Researcher: The target is the ribosomal silencing factor RsfS from Actinomycetota.

Target sequence: MPATEHATRLTLAAARAAADKKAEHLAAIDVSERLGLTDVFLLASGSNDRHVHAIVDAVDEAMHGAGVKRRTREGFADAHWVLVDYGDVVVHVLQNEDREFYSLERLWKDCPAVELPADLTQPDGPKEDEGGGREDAAS

Starting nanobody sequence: QLQLVESGGGLVQAGGSMRLSCAASRNITRSIMGWHRQAPGKQRELVAVIIRSVPFYADSVKGRFTISRDNTKNTVYLQMNSLKVEDTAVYYCAAEPLNEEQTYWGQGTQVTVSS

Here is the predicted structure of the unmutated complex.
């Protein structure tokens, strides 16, 4: 039914790594009811190709540290939409303008969200002294 | 409007192979493409989806089916190997263009696997 606890734990590790690189618009979608081999899509955005690369590299390092090897990585060179398949978790890192164009959340809107800690959903990552508390930005 | 036309279905013996094709009426490079199937008396179910060039499969077909795409021909394929009687269904091509809120469906092609 929902994503496994293992997939959820991996998702949080990947999301934290992305947030540490100041990834924007972190969102996680439980796709396990639709896809047989993947539990979660994690979405993140970067401001340019170097930012996207940094996010992808940090996620890959965190997943390696969690004992999970990358199965496939696509789109890394041009960095507009990078897809990284870790099996139970698939990570999508897009530049901001590509994120709006592709609207991946819309295509999976009928799937449940995987809740991410509030400190990971802030634009500047876990460093918090602005934004007035832990409330997510309205959007 | 995006039109999808499936072809390649028919009758095949169990253990055999078959390749389905889906021709799109316009460019599919920016579309998530997939195959679904509906057996008699059953709900339509996802068989495979391809996001960019990365495929994802339902558990029931993993290792036996391969989805692929040729964006220059606006065509998606489903290679089906080691077919089982349980694979008997109408197979539908689906397209989800990333800049639209609509799923487009083909009319379907019958695949019948005999023992």
């Amino acid at each position: 039914m929902p994503a496994t606890e293992h997939a959820t734990r991996l998702t949080l590790a990947a999301a934290r790594a992305a947030a540490d690189k100041k990834a924007e618009h972190l969102a996680a979608i439980d796709v396990s009811e639709r896809l047989g081999l993947t539990d979660v899509f994690l979405l993140a955005s970067g401001s340019n190709d170097r930012h996207v690369h940094a996010i992808v590299d940090a996620v890959d390092e965190a997943m390696h540290g969690a004992g999970v090897k990358r199965r496939t990585r696509e789109g890394f060179a041009d960095a507009h939409w990078v897809l990284v398949d870790y099996g139970d978790v698939v990570v999508h890192v897009l530049q901001n303008e590509d994120r709006e164009f592709y609207s991946l959340e819309r295509l999976w809107k009928d799937c449940p969200a995987v809740e991410l800690p509030a400190d990971l959903t802030q634009p500047d990552g876990p460093k918090e002294d602005e934004g007035g508390g832990r409330e997510d930005a309205a959007s | 409007q995006l039109q999808l036309v499936e072809s390649g279905g028919g009758l095949v013996q169990a253990g055999g192979s078959m390749r389905l094709s889906c021709a799109a009426s316009r460019n599919i490079t920016r579309s998530i493409m997939g195959w679904h199937r509906q057996a008699p008396g059953k709900q339509r179910e996802l068989v495979a989806v391809i996001i960019r060039s990365v495929p994802f499969y339902a558990d029931s077909v993993k290792g036996r089916f391969t989805i692929s795409r040729d964006n220059t021909k606006n065509t998606v394929y489903l290679q089906m190997n080691s077919l089982k009687v349980e694979d008997t269904a109408v197979y539908y091509c689906a397209a989800e263009p990333l800049n639209e809120e609509q799923t487009y469906w083909g009319q379907g092609t019958q695949v019948t696997v005999s023992s």

All structures, and all verdicts on whether binding rises, falls or holds, are computed rather than measured.

What does R52K/E101Q do to the nanobody?

Modeller: It scores above the start and becomes the working design. In CDR2, lysine keeps the arginine's packing on target W81 and the hydrogen bond to that residue's backbone, while also lying against target E74 and L83. In CDR3, Q101 rests on target R106 as the glutamate did. The slimmer lysine may fit better, but the substitutions come together, so neither can take sole credit.

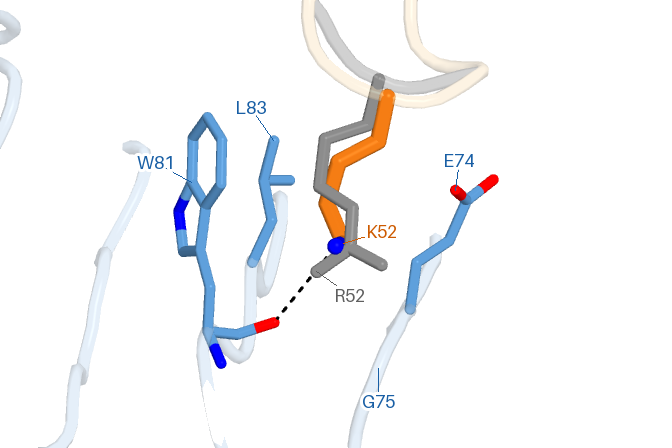
R52K beside target E74, G75, W81 and L83, with the old side chain gray, the new one orange and target residues blue. Dashes in these pictures mark polar contacts in a single prediction; some don't hold up in repeat predictions, and the text doesn't count them.

Researcher: How does S53I/N99H fare?

Modeller: It scores far below the working design and is dropped. S53 in CDR2 hydrogen-bonds to target E74 through both backbone and side chain, and N99 in CDR3 sits against target F101. The variant cannot be placed reliably on the target, so its contacts are unknown. Losing the serine hydroxyl is a plausible cost, though the histidine could also be responsible.

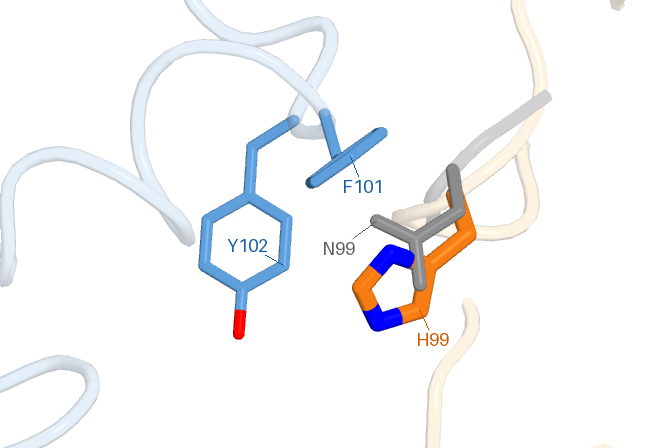
N99H near target F101 and Y102, with the variant laid onto the earlier design's pose.

Researcher: And I51R/Y57V, both in CDR2?

Modeller: Predicted affinity is far lower, so neither is kept. Binder I51 nestles against target F41, W81 and L83, while binder Y57 forms a backbone-to-backbone hydrogen bond with target G36. The variant has no trustworthy modelled arrangement to compare. A charged arginine probably suits that hydrophobic patch poorly, but this pair does not isolate it.

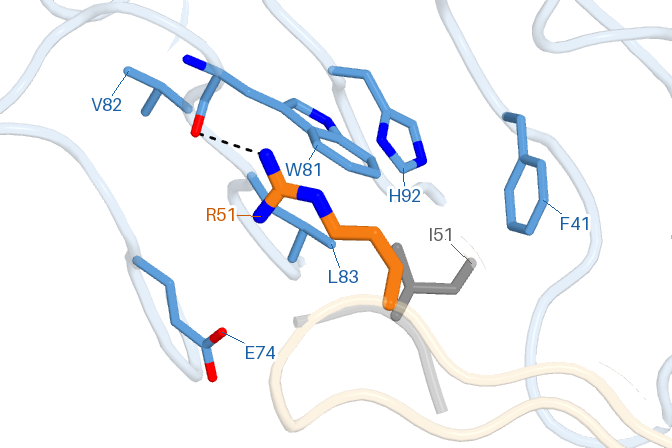
I51R with target F41, E74, W81, L83 and H92.

Researcher: What about N99M/Q101L in CDR3?

Modeller: It scores about level with the working design, which stays as it is. Binder residue 99 trades contact with target F101 for target R99. Binder residue 101 goes from packing against target R106 to hydrogen-bonding with it through the backbone, which needs no polar side chain. Together, these more hydrophobic residues bring no evident advantage.

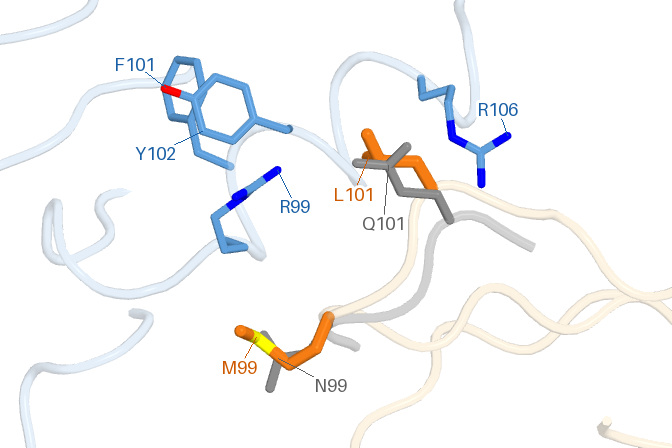
N99M/Q101L with target R99, F101, Y102 and R106.

Researcher: What happens with F56W in CDR2?

Modeller: It is predicted to impair binding, and phenylalanine stays. F56 lies against target L35, F41 and V90. Tryptophan keeps those neighbours and adds both packing and a hydrogen bond with target T38. The contacts do not explain the decline, a reminder that added interactions need not make a better design.

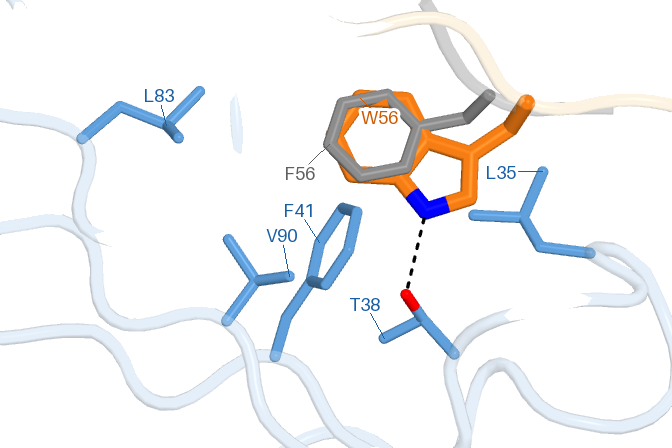
F56W among target L35, T38, F41, L83 and V90.

Researcher: How does E96D in CDR3 compare?

Modeller: Predicted affinity is higher, and D96 joins the working design. The glutamate only packed against target L107. Aspartate preserves that contact and forms a salt bridge with target R106, while binder T103 gains a hydrogen bond to the same arginine. Since the charge is unchanged, the likely benefit is geometric: a side chain shorter by one methylene places its carboxylate where R106 can pair with it.

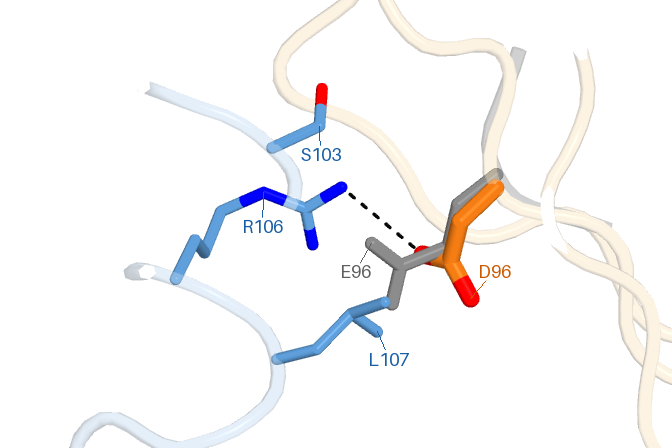
E96D beside target S103, R106 and L107.

Researcher: What does F56W do with D96 in place?

Modeller: It scores below the new working design and is again set aside. Here phenylalanine touches target L35, T38, F41 and V90, whereas tryptophan touches L37 and V90. Contacts shift elsewhere too: binder L46 and V49 leave target W108, binder I32 moves from target W81 to W108, and binder R30 and L98 gain packing on target E100 and L104, respectively. Both results with tryptophan suggest that the smaller ring fits this site better.

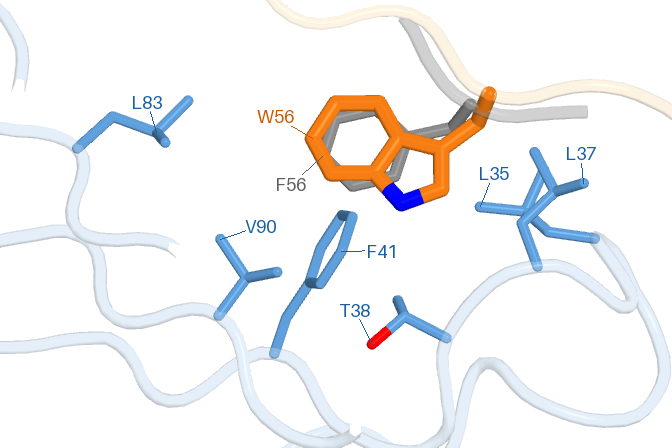
F56W with target L35, L37, T38, F41, L83 and V90.

Researcher: And K52R/Y57K in CDR2?

Modeller: The pair is predicted to impair binding and is not carried forward. Arginine still lies against target E74 and W81, but lacks lysine's contact with L83 and its hydrogen bond to the W81 backbone. Binder residue 57 keeps its backbone bond to target G36, while binder L46 and V49 lose target W108. This fits a preference for lysine at 52, although removing the tyrosine may contribute.

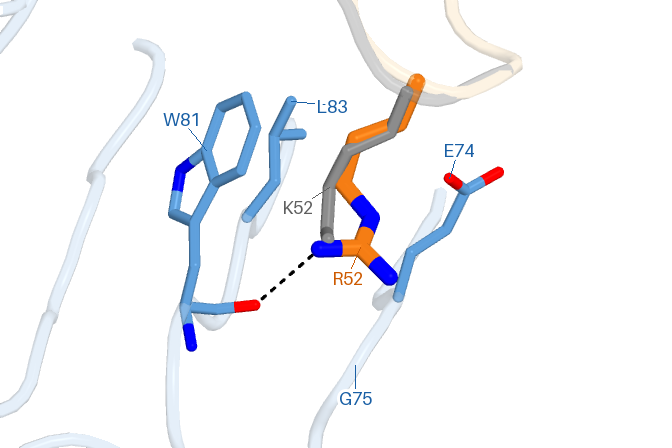
K52R beside target E74, G75, W81 and L83.

Researcher: What is the effect of D96A?

Modeller: Predicted affinity is lower, so aspartate remains. Alanine still touches target L107 but cannot form the salt bridge with target R106. The backbones of binder E100 and Q101 pick up hydrogen bonds to that arginine, apparently without making up the loss. That supports a role for the charge pair itself.

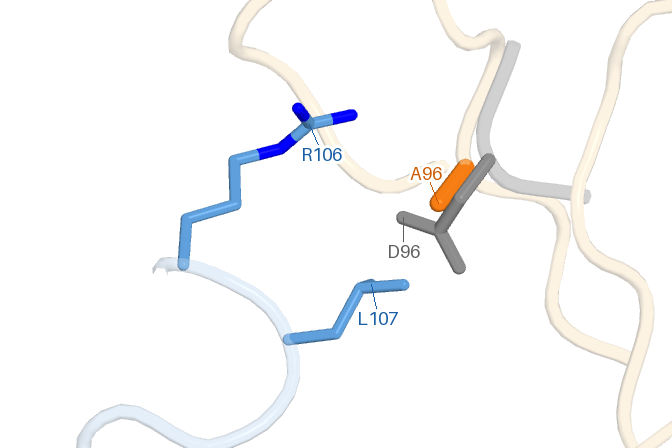
D96A with target R106 and L107.

Researcher: How about its CDR3 neighbour, with P97L?

Modeller: That design scores below the working design, which keeps proline. P97 only grazes target S103, and leucine finds no consistent partner. Elsewhere, binder V49 loses its contact with target W108, and binder T103 its hydrogen bond to target R106. Proline restricts the backbone, so it may matter by shaping the loop for other residues.

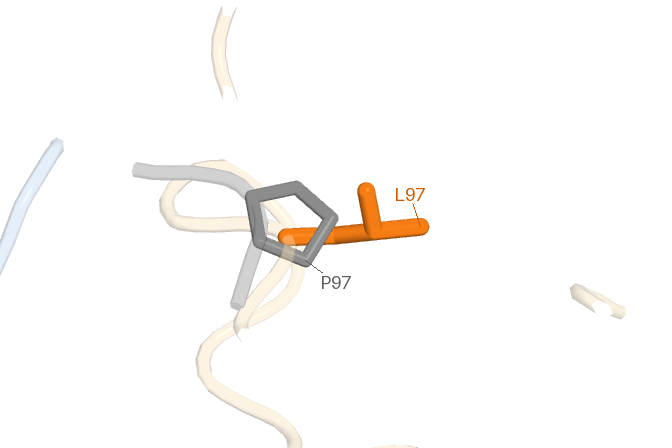
P97L, with no target residue close enough to be drawn.

Researcher: What comes of D96T/T103I in CDR3?

Modeller: It is predicted to impair binding, and both substitutions are discarded. T96 retains packing on target L107 without the salt bridge to target R106. I103 has no hydroxyl to bond with that arginine and merely brushes L107. Removing these polar partners of R106 probably explains the decline, though their shares cannot be separated here.

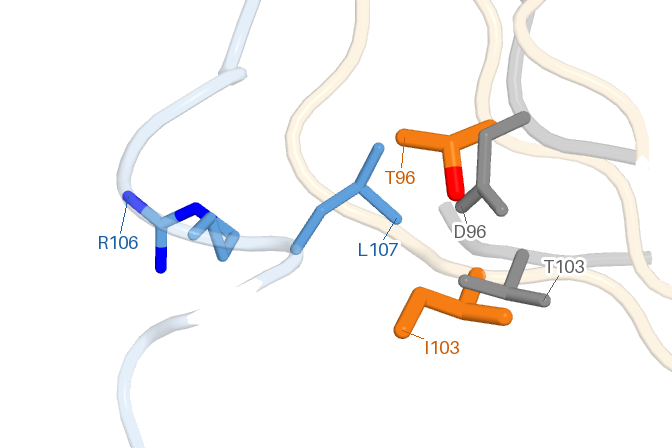
D96T/T103I beside target R106 and L107.

Researcher: Where does I51V in CDR2 land?

Modeller: It scores far below the working design, so isoleucine stays. I51 reaches target F41, W81, L83 and H92, while valine reaches only W81 and L83. Valine is also hydrophobic and branched, just one carbon smaller. So large an effect from this lone substitution suggests that the site needs to be filled closely, and that hydrophobic character alone is insufficient.

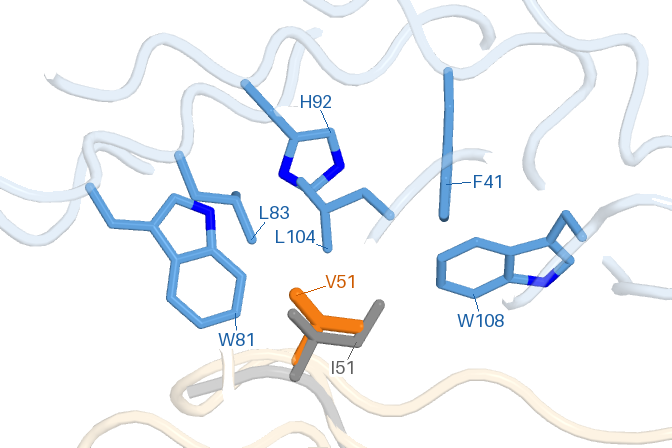
I51V among target F41, W81, L83, H92, L104 and W108.

Researcher: And R30L, in CDR1?

Modeller: Predicted affinity is lower, and arginine is retained. R30 forms a salt bridge with target E100, whereas leucine leans on target Y102 instead. Binder I32 also loses target W81, and binder L46 and V49 lose target W108. The new hydrophobic contact seems a poor exchange for the charge pair and that packing.

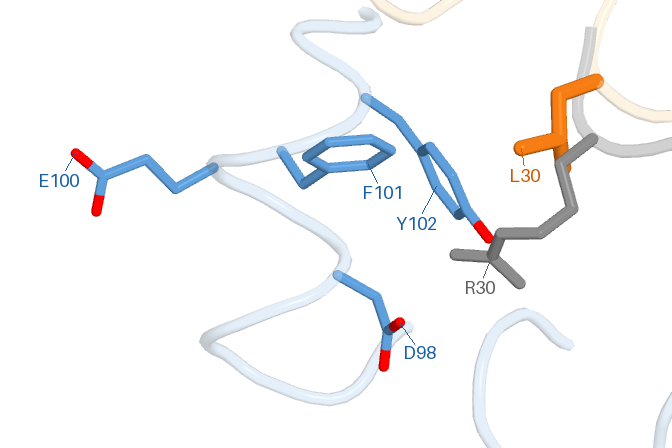
R30L near target D98, E100, F101 and Y102.

Researcher: What does L98Y in CDR3 do?

Modeller: It is predicted to improve binding greatly, and it enters the working design. Leucine lay against target W81 and E100, with a backbone hydrogen bond to target S103. Tyrosine takes different partners, packing against target F101 and Y102 and hydrogen-bonding to target D98. An aromatic ring tipped with a hydroxyl seems well matched to this helical stretch, where aromatic residues sit close to an acidic one.

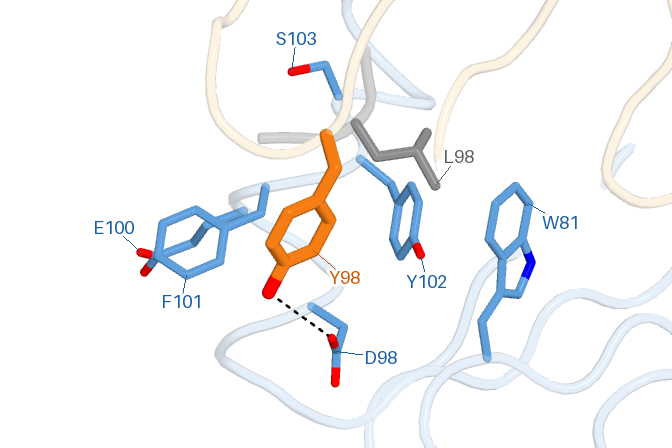
L98Y with target W81, D98, E100, F101, Y102 and S103.

Researcher: How does K52W in CDR2 fare?

Modeller: It scores below the working design, so lysine stays. Tryptophan covers target E74, W81 and L83 and adds G75, but the hydrogen bond to the W81 backbone disappears. Neighbouring binder S53 also loses its backbone bond to target E74. The bulky ring may disturb polar contacts that extra packing cannot replace.

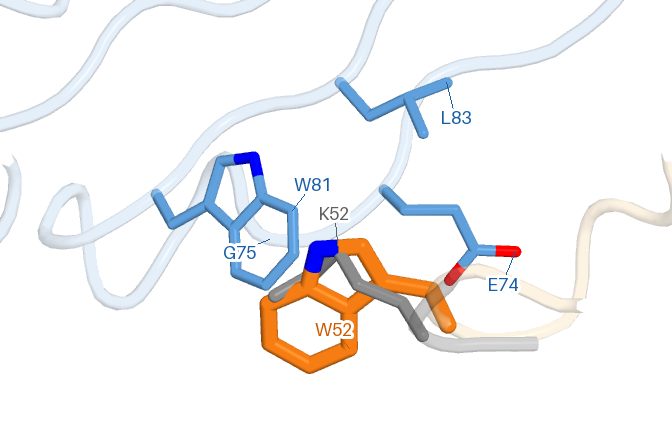
K52W beside target E74, G75, W81 and L83.

Researcher: And T103Y in CDR3?

Modeller: Predicted affinity is lower, and threonine is kept. Tyrosine gives up the hydrogen bond to target R106 and settles on target L107, which binder D96 no longer touches. Binder I51 gains contact with target H92. Both side chains carry a hydroxyl, but tyrosine's probably sits too far from the backbone to serve the same purpose.

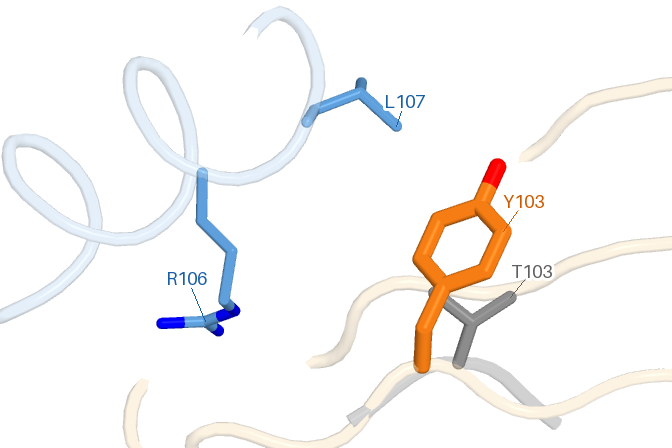
T103Y with target R106 and L107.

Researcher: Which design comes out best overall?

Modeller: The one carrying R52K/E96D/L98Y/E101Q. It scores far above the start, and its interface is predicted with confidence.

Final sequence: QLQLVESGGGLVQAGGSMRLSCAASRNITRSIMGWHRQAPGKQRELVAVIIKSVPFYADSVKGRFTISRDNTKNTVYLQMNSLKVEDTAVYYCAADPYNEQQTYWGQGTQVTVSS

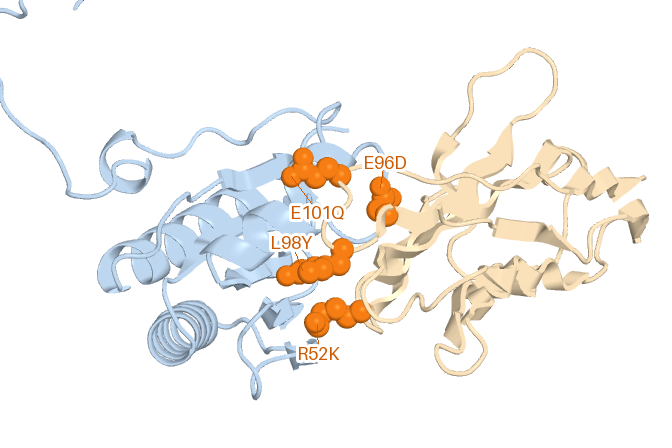
The whole final complex, with the target pale blue, the binder pale orange and side chains that differ from the start as orange spheres.

Researcher: What does this target want from a binder?

Modeller: In CDR2, the predictions favor closely sized hydrophobic side chains: isoleucine at 51 against target F41, W81 and L83, and phenylalanine at 56 against target L35, F41 and V90. At 52 they favor lysine, the only residue tried there that combines contact with target L83 and a hydrogen bond to the target W81 backbone. Serine at 53 supplies hydrogen bonds to target E74, though it is never changed alone.

In CDR3, they favor tyrosine at 98 for target D98, F101 and Y102, along with a short acid at 96 and a small hydroxyl-bearing residue at 103 for target R106. Proline at 97 and CDR1 arginine at 30 both score above leucine, although neither has a steady target contact in the final model.

The predictions argue against shrinking binder residue 51, and probably against charging it. They also disfavor tryptophan at 52 or 56 and the removal of the polar side chains that meet target R106.